The starting design is a helical minibinder of 90 residues, and the modeling cannot say with confidence how it sits on its target, the Ubiquitin 3 binding protein But2 C-terminal domain-containing protein from Magnaporthales. All structures here are computed, so every effect on binding is a prediction, not a measurement.

Target sequence, which may be one domain of the protein: MQFTTVLVALLATAVSAAPAPAEVSKRACQFVAASPPGVSVSKGSPQGVAFYPPSSAVGACQLEAYFPAGFAISSSGAAAVNVIDVNGNSPGSIVGTITFASSPTEPTRRFINSFGCRSYMAYRLEIAGAGPGSVSFPATPGAGLRMSHSC

Starting binder sequence: GLSEEQKEVIEELRKLHEEMKKVLEEFKEELKKNSSERVKELFEFQKDFLNNYKKQIDSGGYTLEELKQMLKNMKKGFKYLKEIVEELRA

The two are predicted to dock like this:
Amino acid sequence: MQFTTVLVALLATAVSAAPAPAEVSKRACQFVAASPPGVSVSKGSPQGVAFYPPSSAVGACQLEAYFPAGFAISSSGAAAVNVIDVNGNSPGSIVGTITFASSPTEPTRRFINSFGCRSYMAYRLEIAGAGPGSVSFPATPGAGLRMSHSC
Amino acid sequence: GLSEEQKEVIEELRKLHEEMKKVLEEFKEELKKNSSERVKELFEFQKDFLNNYKKQIDSGGYTLEELKQMLKNMKKGFKYLKEIVEELRA
């Protein structure tokens, strides 16, 4: 399936249909939290996560990780995590790689990829490296993996 | 400690989890009839998803509003799981 290339989706700039920047307010973007909201992944022990964007979502669904200042993340070893499509056109394709990290003093936000919104979007998280590694963090409102839409 | 409302939502989450496990067993039976790699991957995803969700429910520490949102999401996940199994049977 040809949607597997992160570079091609790239730049996902294909959103060249450059939408109206409809909102000019701080409420422009809407967010859909991961389900389940927490993460617990170690080498050999992947985790599934799903998102359920509303049918009214406008524009792309942008997958990102957000953490408020001081958010506690437990990790060991090489803890980079592959995000793998499960129910799209190319199951098993890596759509992004992220190392979850927070700042003690300011919020952090890290973009992973952009997709057309669907009512059910499922991914598998697994440790990217060959050696032992783990990462976990609890479910916390507004923190962790989320999708932005209607921006 | 947990409020009575929190306990009620947790119990609903656990009951829903048990219903989803029953549908996952139906999925497993359909897998015996259809062994494509995509179907196997989807089954493993649903199995791992359900197990991890159970662990998060059991770990505790959620507010009432968080629990209500978890229940809402779990019901959506249940709907999609049932749709998958129904499609496999068609």

The first variant, Gly77→Glu in the binder's third helix, is predicted to bind far better than the start. Where glycine had no side chain, glutamate hydrogen-bonds to target Tyr52 and Tyr120 and lies against Tyr120. A carboxylate is a good partner for tyrosine hydroxyls, which may help this design settle into a pose, although there are no reliable earlier contacts to compare. This variant becomes the working design.

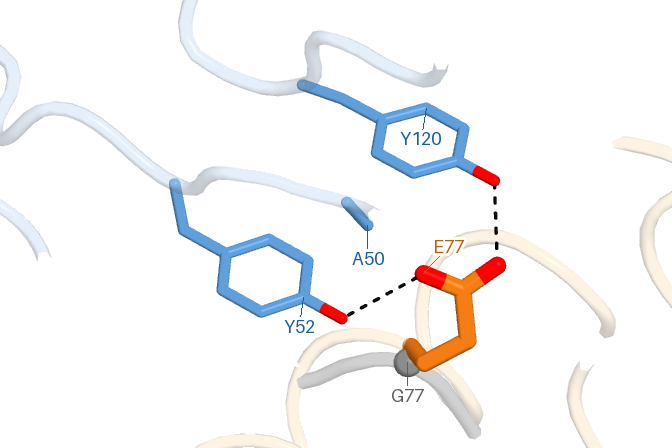
Gly77→Glu, with the old residue in gray, the new side chain in orange, and target Ala50, Tyr52 and Tyr120 in blue. These views use one predicted model apiece and draw its polar contacts as dashes; a bond that most other predictions lack is treated as absent in the text.

In the second helix, Asp48→Glu is superior to the working design by the score. Aspartate only grazed target Pro46, whereas glutamate rests against it and forms a salt bridge with target Arg124. The charge is unchanged, so the benefit probably comes from the reach of one more methylene group. Glu48 is carried forward with Glu77.

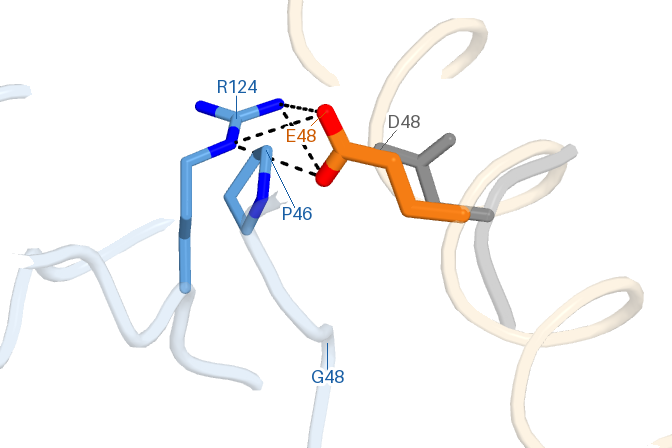
Asp48→Glu beside target Pro46, Gly48 and Arg124.

Further along that helix, Gln56→Phe is predicted to bind far worse. Glutamine sits against target Pro36 and Gly38 and hydrogen-bonds to the Gly38 backbone. Phenylalanine keeps the packing and extends it to target Val39 and Ser40, but cannot form the bond. The wider contact apparently does not make up for leaving a polar backbone group without its partner, and Gln56 stays.

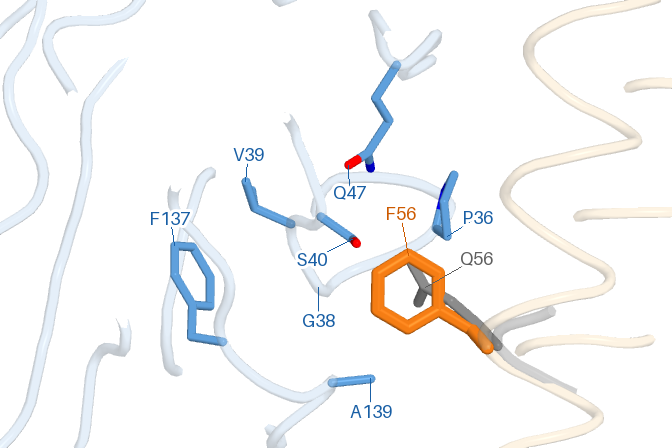
Gln56→Phe among target Pro36, Gly38, Val39, Ser40, Gln47, Phe137 and Ala139.

Asn73→Ser, in the third helix, gives a variant that is far inferior by the score. Asparagine fits against target Ser35 and Tyr52, while the shorter serine hardly reaches either. Polarity alone seems insufficient here, since the side chain must also span the gap. Asn73 is retained.

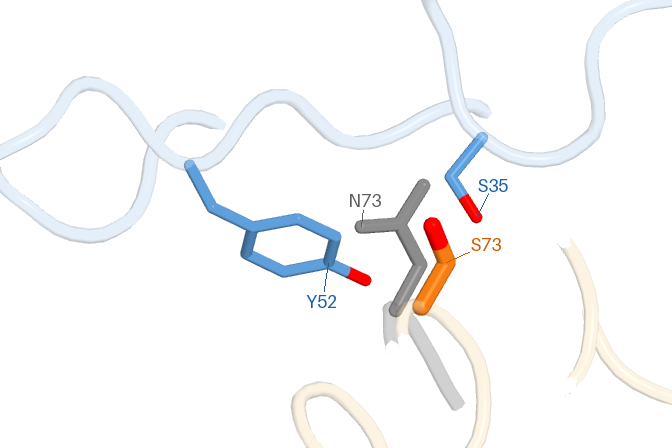
Asn73→Ser with target Ser35 and Tyr52.

With Glu77→Leu, the design is predicted to bind far worse. Leucine still leans on target Tyr120 but loses the hydrogen bonds to it and to Tyr52. The second helix also changes its contacts: binder Phe49 gains target Gly48, Val49 and Ala50, while binder Phe45, Asn52 and Tyr53 lose their packing with target Val49, Gln47 and Ser35, respectively. A branched nonpolar group beside the tyrosine hydroxyls may therefore unsettle the wider interface. The substitution is dropped.

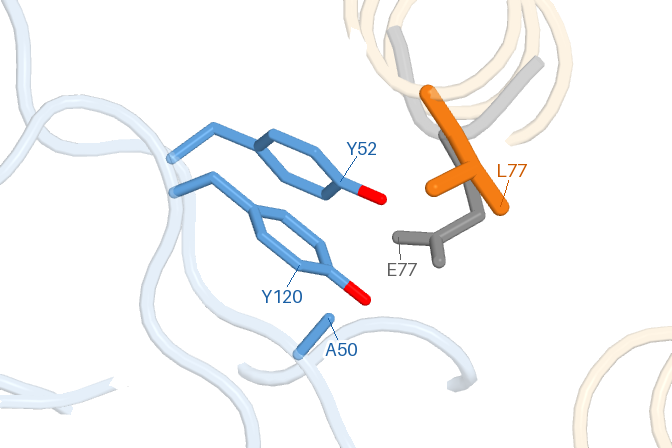
Glu77→Leu near target Ala50, Tyr52 and Tyr120.

Near the end of the third helix, Leu88→Ala leaves predicted binding about the same. Neither side chain keeps a steady contact with the target, so trimming this one seems to remove nothing the interface uses. The working design keeps Leu88.

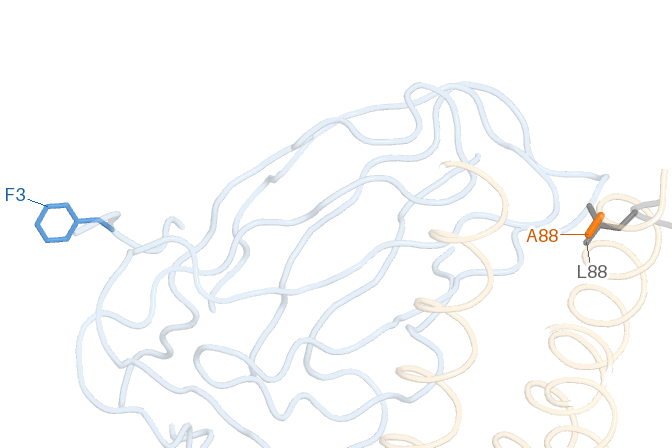
Leu88→Ala, shown with target Phe3.

Tyr80→Phe, also in the third helix, is inferior by the score. Tyrosine nestles against target Tyr52 and Tyr120 and hydrogen-bonds to target Ser119. Phenylalanine preserves the aromatic packing and touches Ser119, but has no hydroxyl to bond with it. Because the side chains differ only by that group, the comparison suggests that the hydrogen bond is useful. Tyr80 stays.

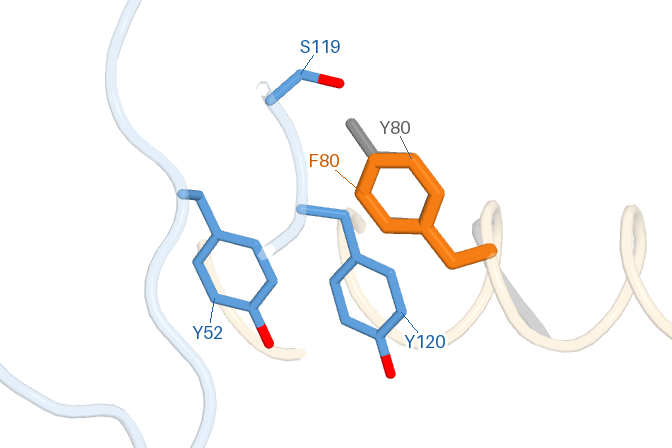
Tyr80→Phe beside target Tyr52, Ser119 and Tyr120.

In a binder loop, Asn34→Leu is predicted to bind worse and is set aside. Neither residue has a lasting contact with the target, so local contacts do not explain the result. Elsewhere, binder Glu48 gains packing with target Arg124, and binder Asn52 gains a hydrogen bond to the target Ser40 backbone. Meanwhile, binder Tyr53 loses its packing with target Ser35, and binder Tyr80 its bond to target Ser119. The cost may be indirect, through the way the loop positions the helices.

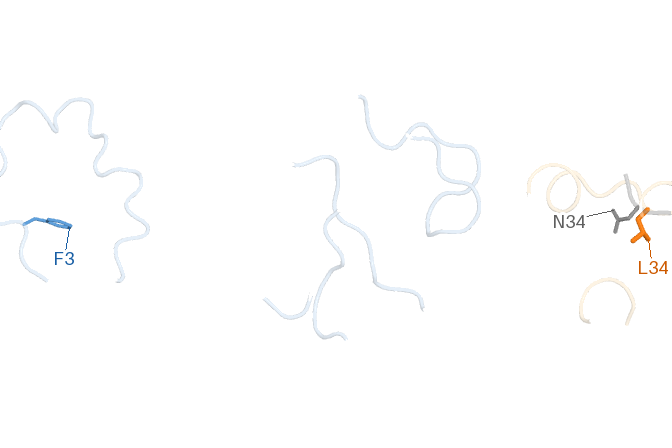
Asn34→Leu, shown with target Phe3.

Leu88→Gln comes out about level with the working design by the score. Glutamine, like leucine, makes no persistent contact with the target, and new packing between binder Glu48 and target Arg124 brings no evident benefit. Position 88 thus tolerates both a small and a polar replacement, though neither is adopted.

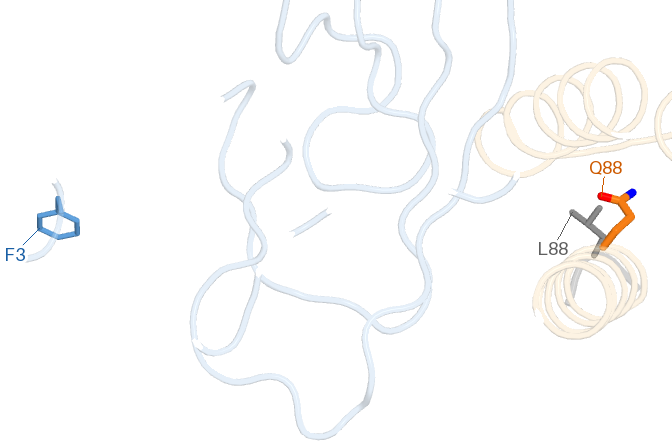
Leu88→Gln, shown with target Phe3.

The variant Glu77→His is predicted to bind far worse. Histidine lies against target Tyr52 and Tyr120 and keeps a hydrogen bond to Tyr52, but loses the bond to Tyr120. As with leucine here, binder Phe49 picks up target Gly48, Val49 and Ala50, while binder Phe45 loses target Val49. The repeated pattern suggests that an ill-fitting bulky residue at position 77 disturbs how the neighboring helix sits. Glu77 remains.

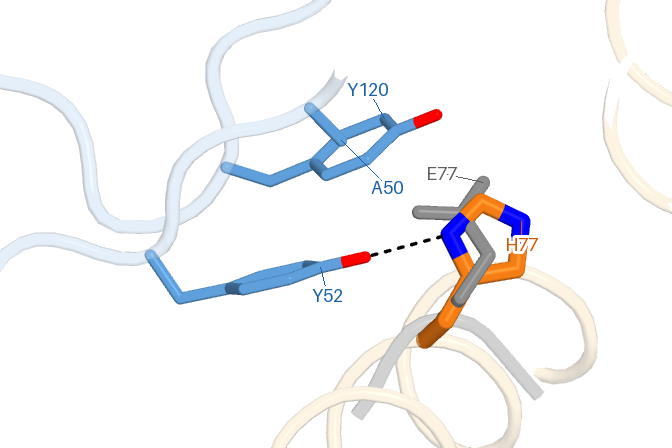
Glu77→His near target Ala50, Tyr52 and Tyr120.

One position earlier, Lys76→Val makes little difference to predicted binding. Both side chains rest against target Tyr52, which suggests that this contact relies on hydrocarbon surface more than on lysine's charge. Lys76 is kept.

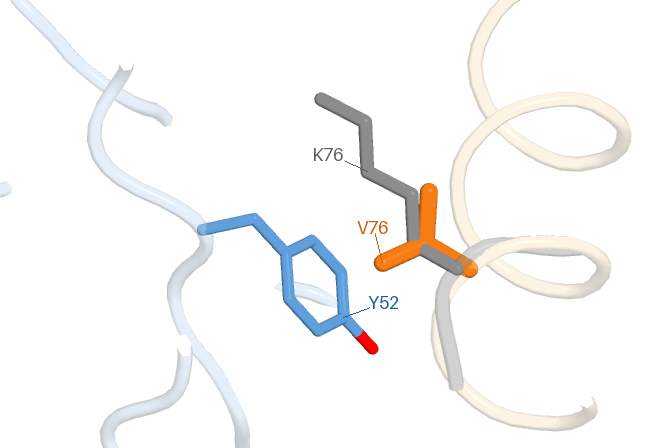
Lys76→Val beside target Tyr52.

By the score, Tyr80→Thr is far inferior. Threonine still touches target Tyr120, but gives up the packing with target Tyr52 and the hydrogen bond to target Ser119. Its hydroxyl presumably sits too close to the helix to stand in for that of tyrosine. Read alongside the milder loss with phenylalanine, this implies that the ring and its hydroxyl each contribute, and Tyr80 is retained.

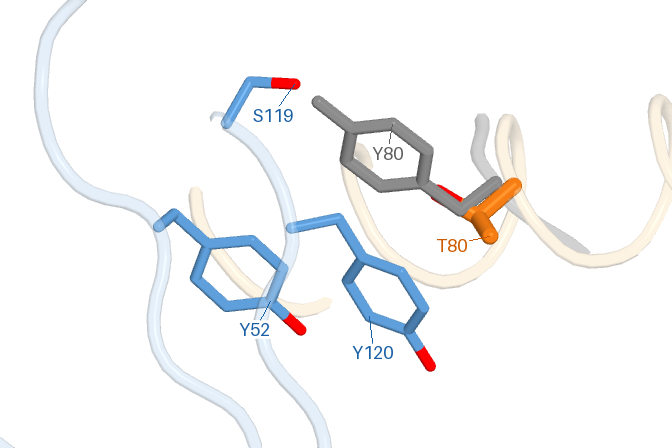
Tyr80→Thr with target Tyr52, Ser119 and Tyr120.

Early in the third helix, Glu66→Leu is predicted to bind better. Glutamate lay against target Pro141, and leucine holds that contact while adding target Ala139. Alanine and proline present nonpolar surface on this target loop, which probably suits a hydrophobic side chain better than a charged one. Leu66 joins Glu48 and Glu77 in the working design.

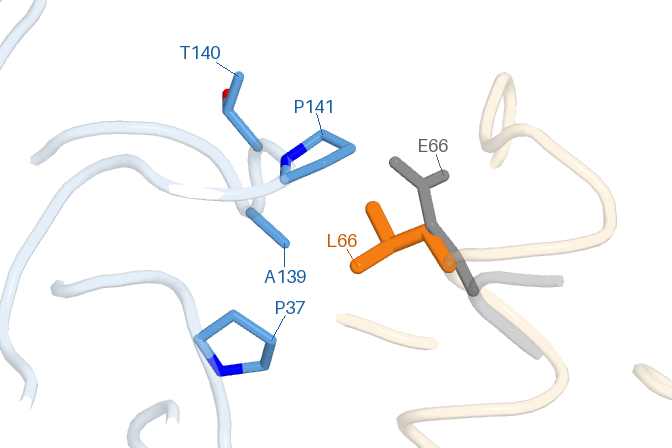
Glu66→Leu among target Pro37, Ala139, Thr140 and Pro141.

At the binder's C-terminus, Ala90→Gln is about even with the new working design by the score. This loop residue has no stable contact with the target before or after, so the added amide has no obvious partner there. Ala90 stays.

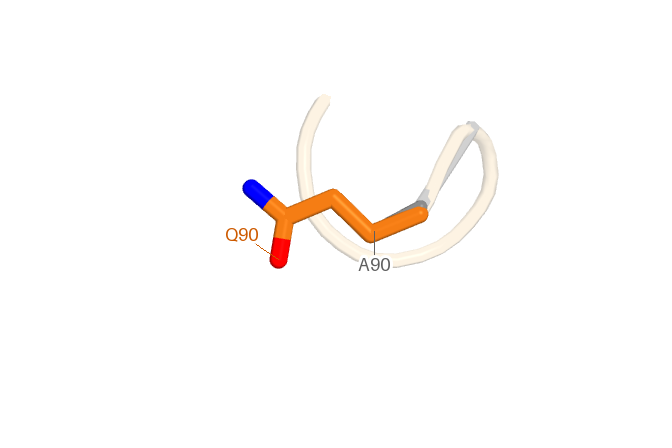
Ala90→Gln, with no target residue close enough to be drawn.

In the second helix, Phe45→Leu is predicted to bind far worse. The phenylalanine ring covers a patch of target strands formed by Gly48, Val49, Val86, Ala122 and Tyr123. Leucine keeps only Val86 from that patch and touches target Arg124. Binder Glu41 and Glu48 make new contacts around target Arg124, Gln47 and Gly48, but binder Phe49 loses target Ser35, and binder Asn52 and Gln56 lose their hydrogen bonds to target Gln47 and Gly38, respectively. The broad, flat ring appears to seat the whole helix in a way that a smaller hydrophobic group cannot. Phe45 is kept.

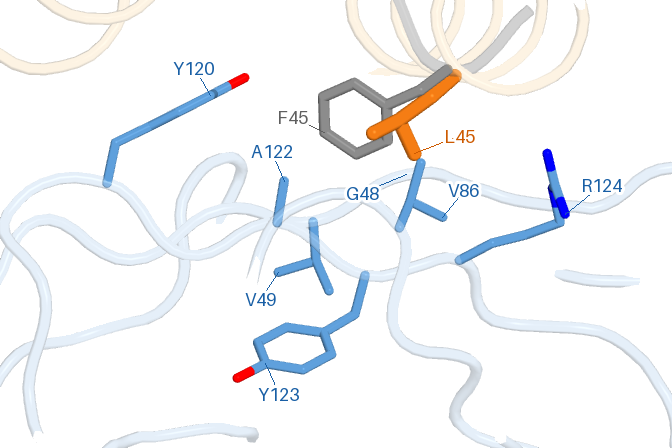
Phe45→Leu with target Gly48, Val49, Val86, Tyr120, Ala122, Tyr123 and Arg124.

Leu66→Ala yields a variant that is inferior by the score. Alanine still meets target Pro141 but no longer reaches target Ala139, the same contact that glutamate lacked. The position seems to reward a nonpolar side chain long enough to bridge these residues, beyond the mere absence of charge. Leu66 remains in place.

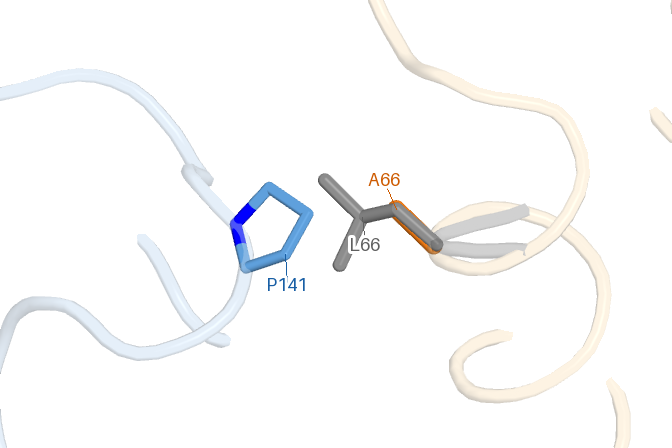
Leu66→Ala beside target Pro141, with the old binder laid onto the new pose.

With Arg38→Met in the second helix, predicted binding is about unchanged. Arginine hydrogen-bonds to target Asn87, whereas methionine rests against it. Binder Leu42 also gains packing with target Val86, and binder Glu48 with target Gln47. The added packing may offset the lost bond, and the working design keeps Arg38.

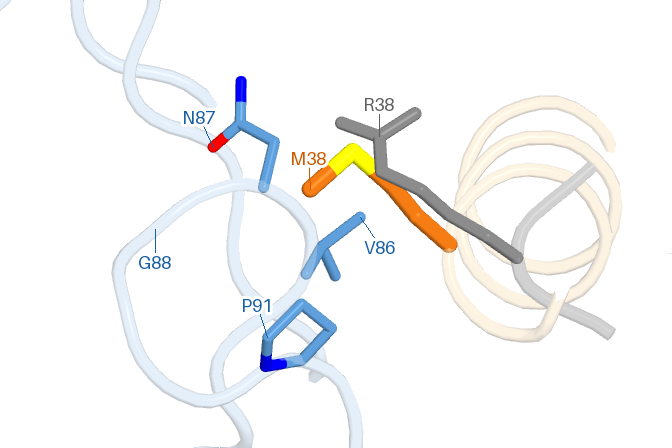
Arg38→Met near target Val86, Asn87, Gly88 and Pro91.

Glu77→Gly, which restores the starting residue, is predicted to bind about as well as the working design. Glycine merely brushes target Tyr52, and glutamate's hydrogen bonds and its packing with target Tyr120 disappear. Binder Asn73 also loses a backbone hydrogen bond to target Tyr52, while binder Tyr80 gains packing with target Ser119. These contacts do not explain why a substitution that first helped so much can be undone at so little cost. Perhaps Glu48 and Leu66 now hold the pose without it, and glycine leaves harmless space where leucine and histidine intruded. The value of a substitution can depend on the sequence around it. With no gain from reverting, Glu77 stays.

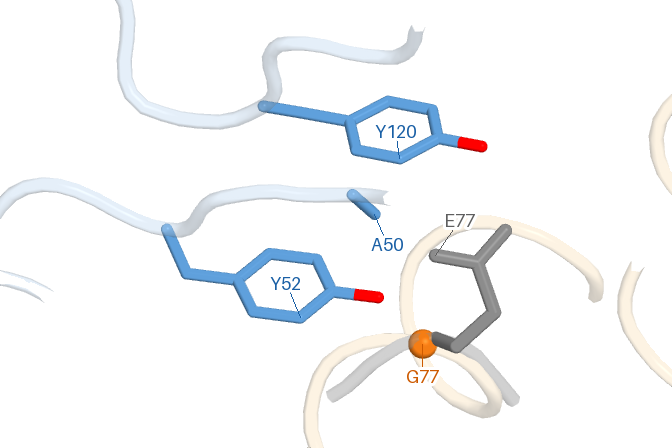
Glu77→Gly near target Ala50, Tyr52 and Tyr120.

The best design overall is Asp48→Glu/Glu66→Leu/Gly77→Glu. It is predicted to bind far better than the start, with a confidently modeled interface built mainly from its second and third helices.

Final binder sequence: GLSEEQKEVIEELRKLHEEMKKVLEEFKEELKKNSSERVKELFEFQKEFLNNYKKQIDSGGYTLELLKQMLKNMKKEFKYLKEIVEELRA

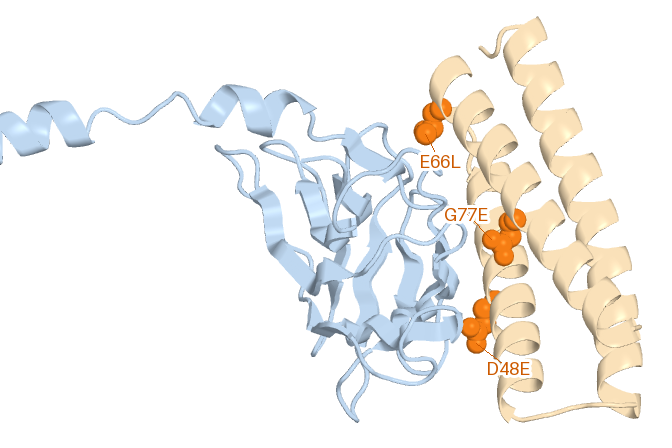
The whole final complex, with the target in pale blue, the binder in pale orange, and the side chains that differ from the start as orange spheres.

Against this target, the predictions favor aromatic packing supported by polar side chains of suitable length. On the binder's second helix, that means a broad ring at position 45 over the target strands, a glutamate at 48 that reaches target Arg124, and a glutamine at 56 that bonds to the target Gly38 backbone. Binder Phe49, Asn52 and Tyr53 also line the interface, but no substitution tests them.

On the third helix, the predictions favor a leucine-sized hydrophobic residue at 66 for target Ala139 and Pro141, asparagine at 73 for target Ser35 and Tyr52, and tyrosine at 80 for target Tyr52, Ser119 and Tyr120. Glutamate suits position 77, although glycine does about as well once Glu48 and Leu66 are present. Binder positions 38, 76, 88 and 90 tolerate the replacements tried. The changes to avoid, by these predictions, are smaller side chains at 45, 66, 73 or 80, phenylalanine in place of the hydrogen-bonding residues at 56 or 80, leucine or histidine at 77, and leucine in the loop at 34.